# Shaping a nanobody against a Streptomyces helix-turn-helix transcriptional regulator

The target, possibly one domain of the full regulator: MTSPSSSVQEARRALGKRLSEIRLEAGLTKRALANSLGWHESKCSRFESGTRPPSERDLRAWVLLAVHRARSRISSRRPGASRACTSSGAGWSAPA

The starting nanobody (VHH): EVQLVESGGGLVQAGGSLRLSCVASGITLRNNFLAWYRQPPGNERDWVATILGSVTVYADSVKGRFTVSRDNAKNTLYLQMNSLEPEDTATYYCWDQSRKIWGQGTLVTVSS

The predicted pose of the binder on its target:
């Protein structure tokens, strides 16, 4: 077992910063992300600040949501031949 | 100057394996949101896999066959592709979300 050093805390804070950036690039508020995942907003805040480490399941959920949202934003910013936004008109799903 | 350079693409038979590399220069890849995307001929770019910290996530179409890893000492992101199928034929790109940069791509062709 390594020391419970500042490297563990640095890793948590670095991860939280990356999660915040991912959310913001996806155009999501903490509330919107939490609602989409069935979480309280405070769970998002604690992950982003690094005060609570997310589980692998939490990280997977966060990343998959952000990847889905960021695909249309990445596509619109790509230099090159792509003309269409990657989200089709059917990219939205009907609410249940 | 920040660059991502993919390599390792080529022609491979169905059922075969290939390992792609994405070498970064001008940045440190540690703790970045990094991803592999692919663009099949005549189609839009599709997400393949993402690594963030120690967590990897995969598109359903590649799960169990592809593995992403990162070597921080070499500043390199890898994509190990096993059990390749003709449908995996595409140009593969690495993506750094923080800087919104793409690599130039590396072509993978899987023949039946």
């Amino acid at each position: 077992m390594t020391s419970p050093s500042s490297s563990v805390q640095e890793a948590r804070r670095a991860l939280g910063k990356r999660l915040s950036e991912i959310r913001l690039e996806a155009g999501l508020t903490k509330r919107a992300l939490a609602n989409s995942l069935g979480w309280h907003e405070s769970k998002c805040s604690r992950f982003e600040s690094g005060t609570r480490p997310p589980s692998e399941r939490d990280l997977r959920a966060w990343v998959l949501l952000a990847v889905h949202r960021a695909r249309s934003r990445i596509s619109s910013r790509r230099p090159g031949a792509s003309r269409a936004c990657t989200s089709s008109g059917a990219g939205w799903s009907a609410p249940a | 100057e920040v660059q991502l350079v993919e390599s390792g693409g080529g022609l491979v038979q169905a059922g075969g394996s290939l390992r792609l590399s994405c070498v970064a220069s001008g940045i440190t890849l540690r703790n970045n949101f990094l991803a592999w995307y692919r663009q099949p001929p005549g189609n839009e770019r599709d997400w393949v896999a993402t690594i963030l910290g120690s967590v990897t996530v995969y598109a359903d179409s590649v799960k169990g066959r592809f593995t992403v890893s990162r070597d921080n000492a070499k500043n390199t992101l890898y994509l190990q592709m096993n059990s390749l199928e003709p449908e995996d034929t595409a140009t593969y790109y690495c993506w750094d979300q923080s800087r919104k940069i793409w690599g130039q791509g590396t072509l993978v062709t899987v023949s039946s």

Residues are numbered sequentially along each chain, not by an antibody scheme. All structures and binding outcomes here were computed, not measured.

The site was a helical surface where the target's hydrophobic Leu15, Leu19, Ile22, Leu59, Val63, Leu64, Val67 and Ile74 lay among its charged Arg18, Glu25, Glu56, Arg60 and Arg71. The nanobody met it with all three CDRs and several framework residues. Each round made replacements in the working design, meaning the best sequence up to that point.

## Round 1: V57E/Q97Y

V57E/Q97Y was predicted to be harmful. Val57 in CDR2 had rested against the target's Arg60 and Leu64, and Gln97 in CDR3 against its Ile22 and Glu25. The variant could not be placed reliably, so its contacts were unknown. A charge beside the target's leucine may have been costly, but the bulky tyrosine could also have been responsible.

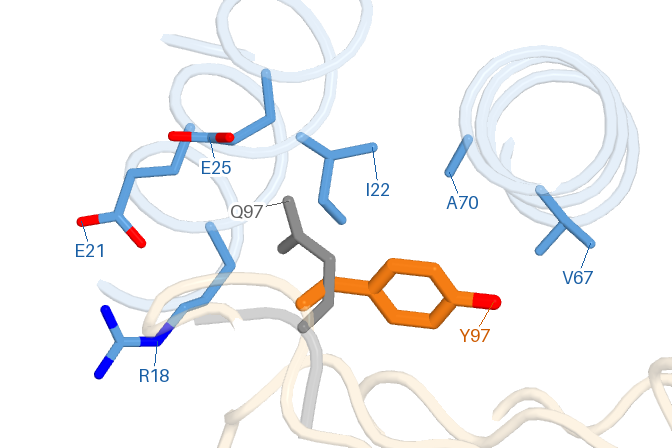
Q97Y near target Ile22, Glu25 and Val67, with the old side chain gray, the new one orange and target residues blue. In every panel, a dashed line is a polar contact in that particular model; the text goes by what most predictions agree on, which may be fewer bonds.

## Round 2: N32S/Y58F

With N32S/Y58F, predicted binding was about the same, and the starting sequence stayed. CDR1 position 32 only grazed target Arg18 as either residue. CDR2 position 58 brushed target Arg60, and as phenylalanine also Leu64. The pose shifted and framework Tyr37 met target Trp92, but both replacements remained peripheral.

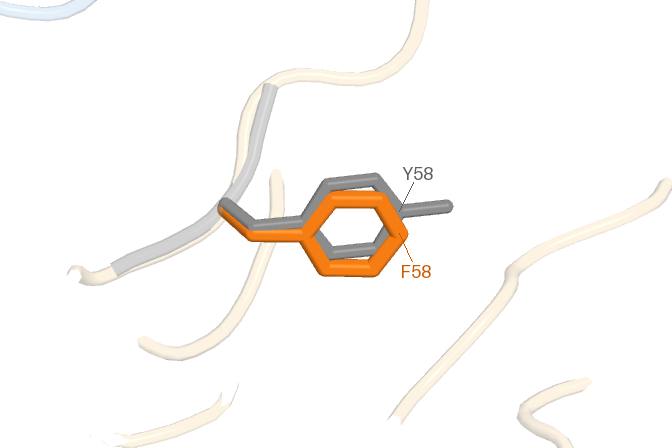
Y58F, with the old binder laid onto the new pose and no target residue near enough to draw.

## Round 3: L52F/G53H

L52F/G53H, both in CDR2, was expected to enhance affinity greatly and became the working design. Leu52 had contacted the target's Leu15 and Arg18. Phe52 kept both and also reached its Leu19, Ile22 and Val63. His53 lay against target Leu15, where glycine had made no lasting contact.

As the pose adjusted, framework Trp47 gained target Arg71 and CDR3 Ser98 lost its hydrogen bond to target Arg18. The phenyl ring probably filled a hydrophobic hollow better than leucine had, although its share of the gain could not be separated from the histidine's.

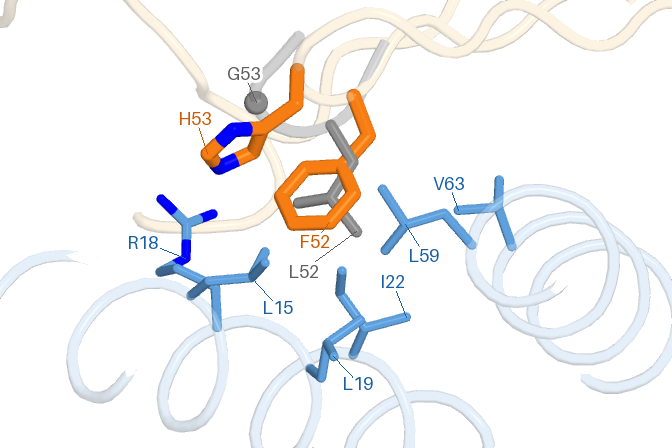
L52F/G53H with target Leu15, Arg18, Leu19, Ile22 and Val63.

## Round 4: Q97W/K100R

The CDR3 pair Q97W/K100R weakened predicted binding. Position 97 left the target's Ile22 for its Val67, Ala70 and Ile74. Arg100 preserved the salt bridge to target Glu25 but not the lysine's packing against it. In the shifted pose, binder Trp95 gained target Ile74 while binder Phe33 lost target Val63. The added hydrophobic contact may have come at the expense of the existing fit.

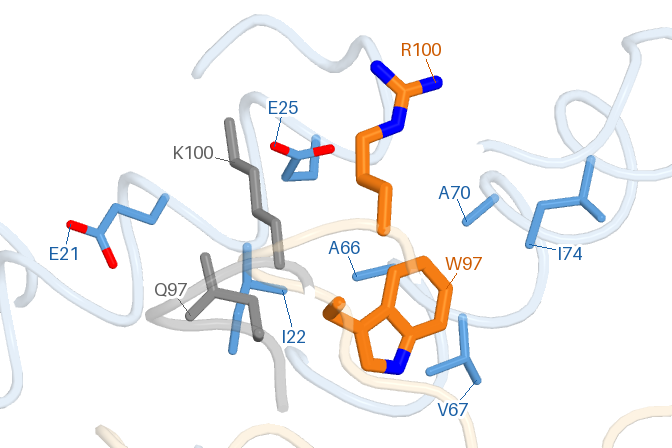
Q97W/K100R with target Ile22, Glu25, Val67, Ala70 and Ile74.

## Round 5: F52W/K100N

F52W/K100N was predicted to destabilize the complex severely. Trp52 held the target's Leu19 and Val63 and added Leu59, but gave up Leu15, Arg18 and Ile22. Nearby, binder Thr50, His53 and Val55 each lost a partner, suggesting that the larger ring displaced CDR2. Asn100 also lost the salt bridge to target Glu25, so the blame could not be assigned to one replacement.

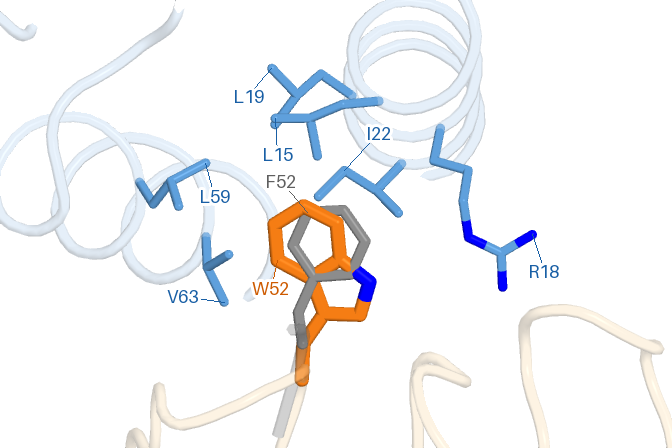
F52W among target Leu15, Leu19, Ile22, Leu59 and Val63.

## Round 6: S98T

S98T in CDR3 was predicted to be harmless but no improvement, and was not kept. Threonine's extra methyl group turned a glancing contact with target Arg18 into a closer one. Binder Asn31 gained a backbone hydrogen bond to that arginine, while binder Lys100 lost its packing against target Glu25, perhaps an even trade.

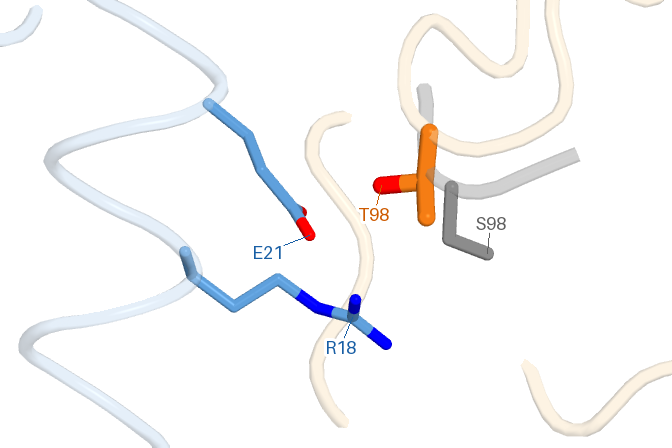
S98T beside target Arg18 and Glu21.

## Round 7: T50I/S54T/S98R

T50I/S54T/S98R left expected affinity essentially unchanged and was set aside. In CDR2, Ile50 touched the same target valines, Val63 and Val67, as threonine had, and Thr54 formed a hydrogen bond to target Glu56, which serine had hardly reached. Arg98 leaned on target Arg18 but brought positive charge close to both it and target Lys17. That repulsion may have offset the gains.

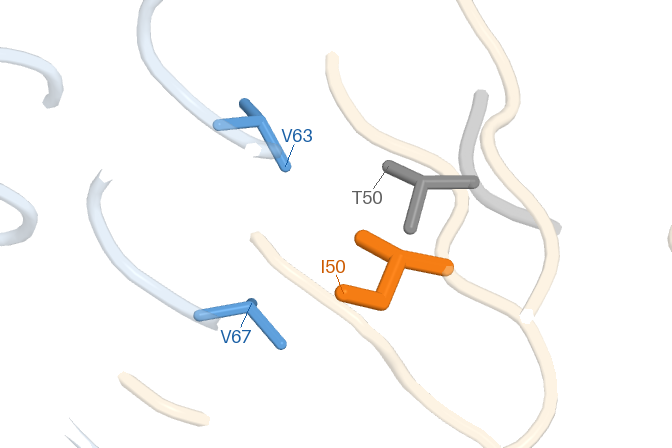
T50I against target Val63 and Val67.

## Round 8: N32Y/H53M/V55M

By the model, N32Y/H53M/V55M was far less likely to bind. In the working design, Asn32 hydrogen-bonded to target Arg18, His53 covered target Leu15, and CDR2 Val55 sat against target Leu59 and Arg60. No dependable pose emerged for the variant. Crowding by the longer side chains was plausible, but there were no contacts to confirm it.

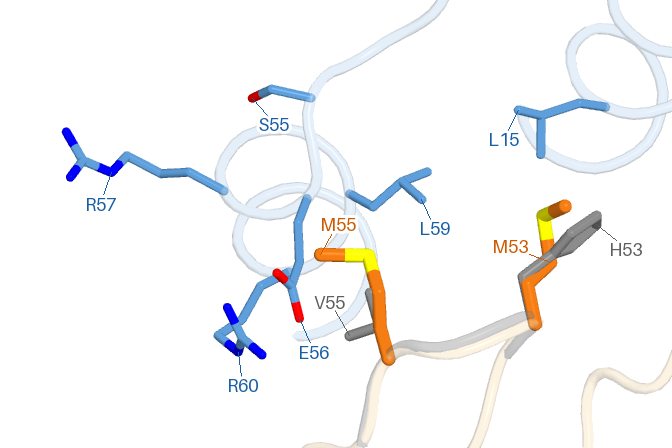
V55M and H53M near target Leu15, Leu59 and Arg60, with the variant laid onto the earlier design's pose.

## Round 9: V57T

V57T alone was expected to reduce affinity sharply. Val57 had lain against target Arg60, whereas Thr57 contacted target Leu64 instead. The two side chains are nearly the same shape, with a hydroxyl in place of a methyl, so the likely cost was putting a polar group into a nonpolar contact without a hydrogen-bond partner.

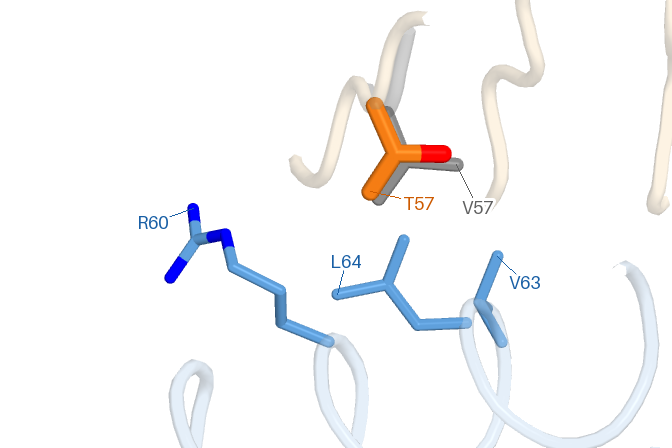
V57T with target Arg60, Val63 and Leu64.

## Round 10: F33Y/S54D/V57L

Predicted binding was much weaker with F33Y/S54D/V57L. Phe33 in CDR1 had spanned the target's Ile22, Val63 and Val67, Ser54 had skimmed its Glu56, and Val57 had met its Arg60. The variant's placement was too uncertain to read contacts from. Asp54 might have been repelled by the glutamate, or either larger side chain might have fitted poorly.

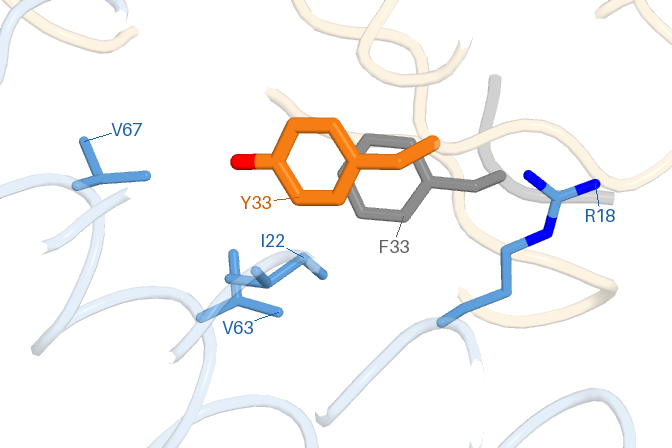
F33Y with target Arg18, Ile22, Val63 and Val67.

## Round 11: N32V/F33Y

N32V/F33Y was predicted to be harmless, with no gain to carry forward. Val32 lost the hydrogen bond to target Arg18, though binder Ser98 picked one up, and Tyr33 retained only target Ile22. Tolerance of tyrosine here suggested that the previous round's trouble lay more with S54D or V57L.

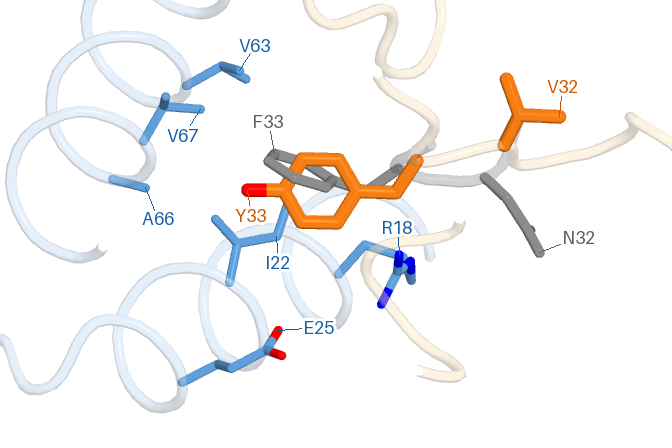
N32V/F33Y near target Arg18, Ile22, Val63 and Val67.

## Round 12: F33A/Q97K/S98T

F33A/Q97K/S98T was predicted to destabilize the complex. Ala33 still touched the target's Ile22 but no longer its Val63 or Val67. Lys97 exchanged contact with target Ile22 for a salt bridge to target Glu25, and Thr98 settled against target Arg18. Alanine may have left a gap for which the new ion pair could not compensate.

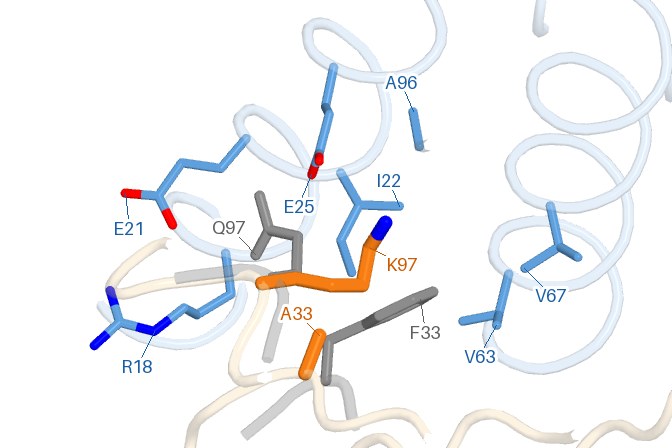
F33A and Q97K with target Ile22, Glu25, Val63 and Val67.

## Round 13: N32G/F33L/K100S

N32G/F33L/K100S was predicted to be helpful, and all three replacements entered the working design. Locally there were only losses: Gly32 dropped the hydrogen bond to target Arg18, Leu33 kept just target Ile22, and Ser100 gave up the salt bridge to target Glu25.

The gains appeared elsewhere. Binder Asn31 made a backbone hydrogen bond to target Arg18, and CDR3 Trp95 nestled against target Ala70 and Ile74. The smaller side chains may have let their neighbors seat better, though no single replacement could be credited.

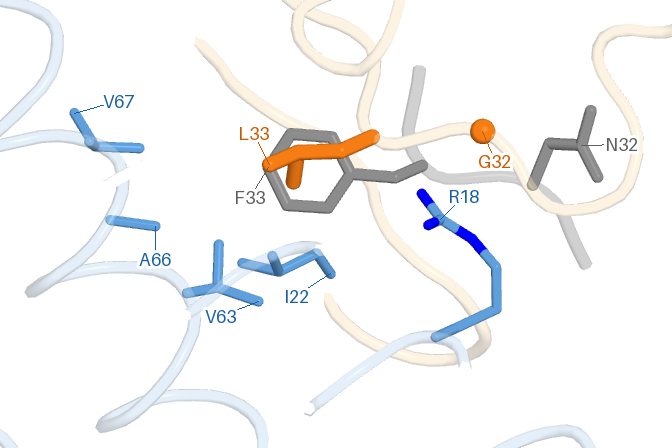
N32G and F33L near target Arg18, Ile22, Val63 and Val67.

## Round 14: S54G/Q97N

S54G/Q97N made the nanobody much less likely to bind, by the model. Gly54 lost serine's faint contacts with target Glu56 and Leu59. Position 97, also only lightly engaged, moved from the target's Ala66, Ala70 and Arg73 toward its Arg18 and Ile22.

These small changes explained little by themselves. The accompanying shift in pose may have mattered more, since binder Tyr37, Val55 and Trp95 parted from target Arg71, Glu56 and Ala70, respectively.

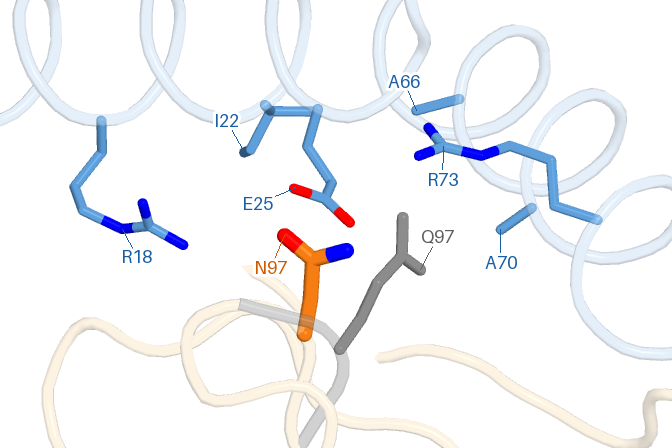
Q97N among target Arg18, Ile22, Glu25, Ala66, Ala70 and Arg73.

## Round 15: L33E/H53L/S100K

L33E/H53L/S100K was predicted to be very harmful. Glu33 took leucine's place against target Ile22, probably at the cost of stripping water from a charge, and Leu53 scarcely reached target Leu15, which histidine had covered. Lys100 restored the salt bridge to target Glu25 without rescuing the variant. Binder Tyr37 and Trp95 again lost target Arg71 and Ala70.

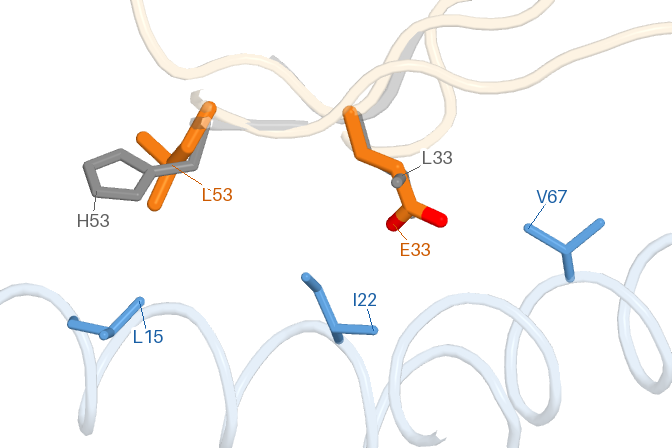
L33E and H53L with target Leu15, Ile22 and Val67, the old binder laid onto the new pose.

## Round 16: F52Y/T56S

Expected affinity fell steeply with F52Y/T56S. Tyr52 kept most of phenylalanine's partners but traded target Leu19 for Leu59. Ser56 in CDR2 made a backbone hydrogen bond to target Arg60, which threonine had only brushed. The likelier problem was a hydroxyl entering the hydrophobic hollow, although the two replacements were not tested apart.

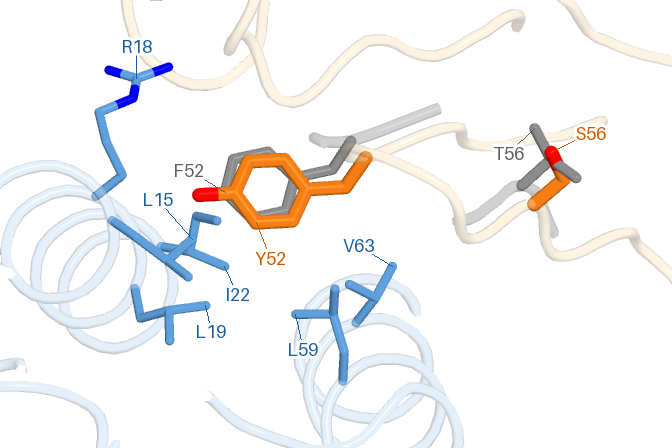
F52Y/T56S with target Leu15, Leu19, Ile22, Leu59 and Val63.

## Round 17: V55W

V55W gave far weaker predicted binding. Val55 had fitted against target Glu56 and Leu59, and with tryptophan there was no convincing bound arrangement. The position probably lacked room for a large side chain, which would also fit the result with methionine in round 8.

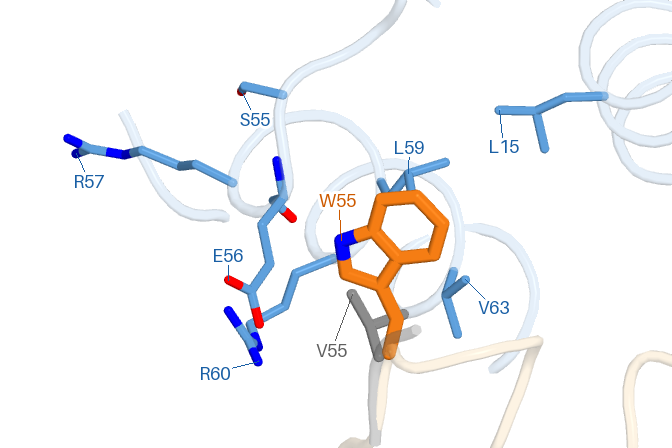
V55W near target Glu56, Leu59 and Arg60, with the variant laid onto the earlier design's pose.

## Round 18: T56I

T56I made no appreciable difference to predicted binding and was not adopted. Like serine earlier, Ile56 replaced a light touch on target Arg60 with a backbone hydrogen bond. Such a bond needs no particular side chain, which may explain the tolerance.

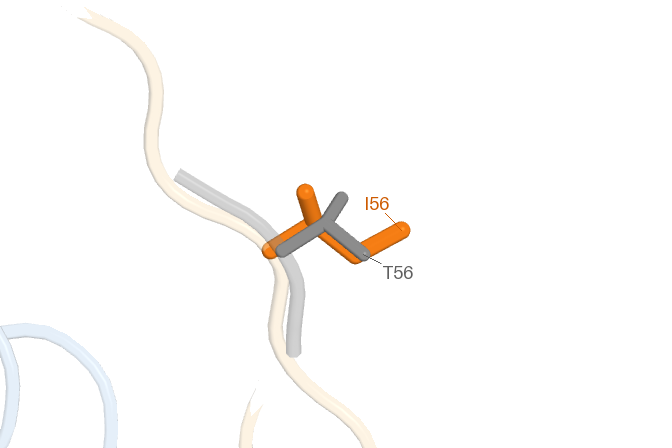
T56I, with no target residue close enough to show.

## Round 19: S98T

S98T, now made in the round 13 design, was predicted to stabilize the complex and was kept. Ser98 had hydrogen-bonded to target Arg18, whereas Thr98 lay against target Ile22. Binder Asn31 closed in on that arginine, and binder Gln97 formed hydrogen bonds to target Glu25 and the backbone of target Ala66. These gains apparently outweighed the contacts that binder Tyr37, Thr50 and Val55 lost with target Arg71, Val63 and Glu56.

The same replacement had been neutral in round 6. The intervening N32G/F33L/K100S may have opened the way for threonine's methyl group to reach the isoleucine.

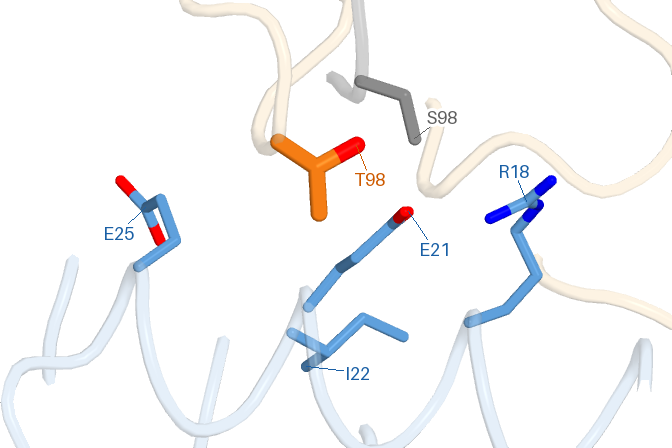
S98T with target Arg18, Glu21, Ile22 and Glu25.

## The resulting design

The best design overall came from round 19: EVQLVESGGGLVQAGGSLRLSCVASGITLRNGLLAWYRQPPGNERDWVATIFHSVTVYADSVKGRFTVSRDNAKNTLYLQMNSLEPEDTATYYCWDQTRSIWGQGTLVTVSS

It carried N32G/F33L/L52F/G53H/S98T/K100S. Its predicted binding was far stronger than the starting nanobody's, and its interface was modelled with confidence.

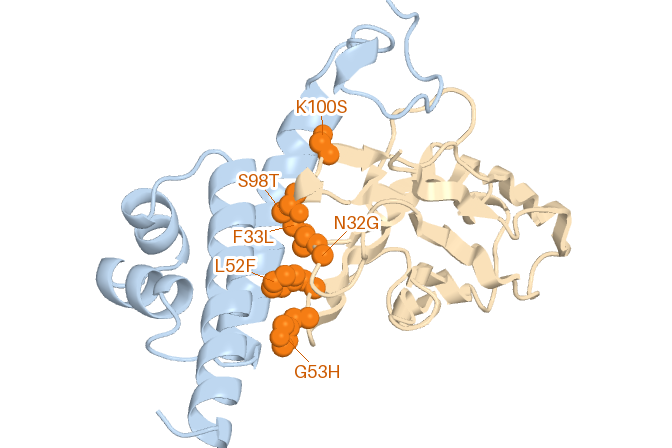
The whole final complex, with the target pale blue, the binder pale orange and side chains that differ from the start as orange spheres.

## What this target wants from a binder

The predictions favored a closely fitted, mostly hydrophobic CDR2. At its center was Phe52, spanning the target's Leu15, Arg18, Leu19, Ile22 and Val63, with His53 alongside. Variants with tryptophan or tyrosine at 52 fared much worse, though each carried a second replacement. Positions 55 and 57 did best as small, nonpolar valines against target Leu59, Arg60 and Leu64. Bulk at 55 and a hydroxyl at 57 were each enough for a large predicted loss.

Around target Ile22, the favored combination was Leu33 and Thr98, with small residues at 32 and 100 and Gln97 supplying hydrogen bonds. The binder's Tyr37, Trp47, Trp95 and Trp102 covered the target helix from Val67 to Ile74, and its Asp46 paired with target Arg71.

The predictions argued against variants that put alanine or a charge at binder position 33 or replaced Gln97, although those changes never came alone. They also gave little reason to pursue a salt bridge to target Glu25: side chains sized to the hydrophobic surface appeared to matter more.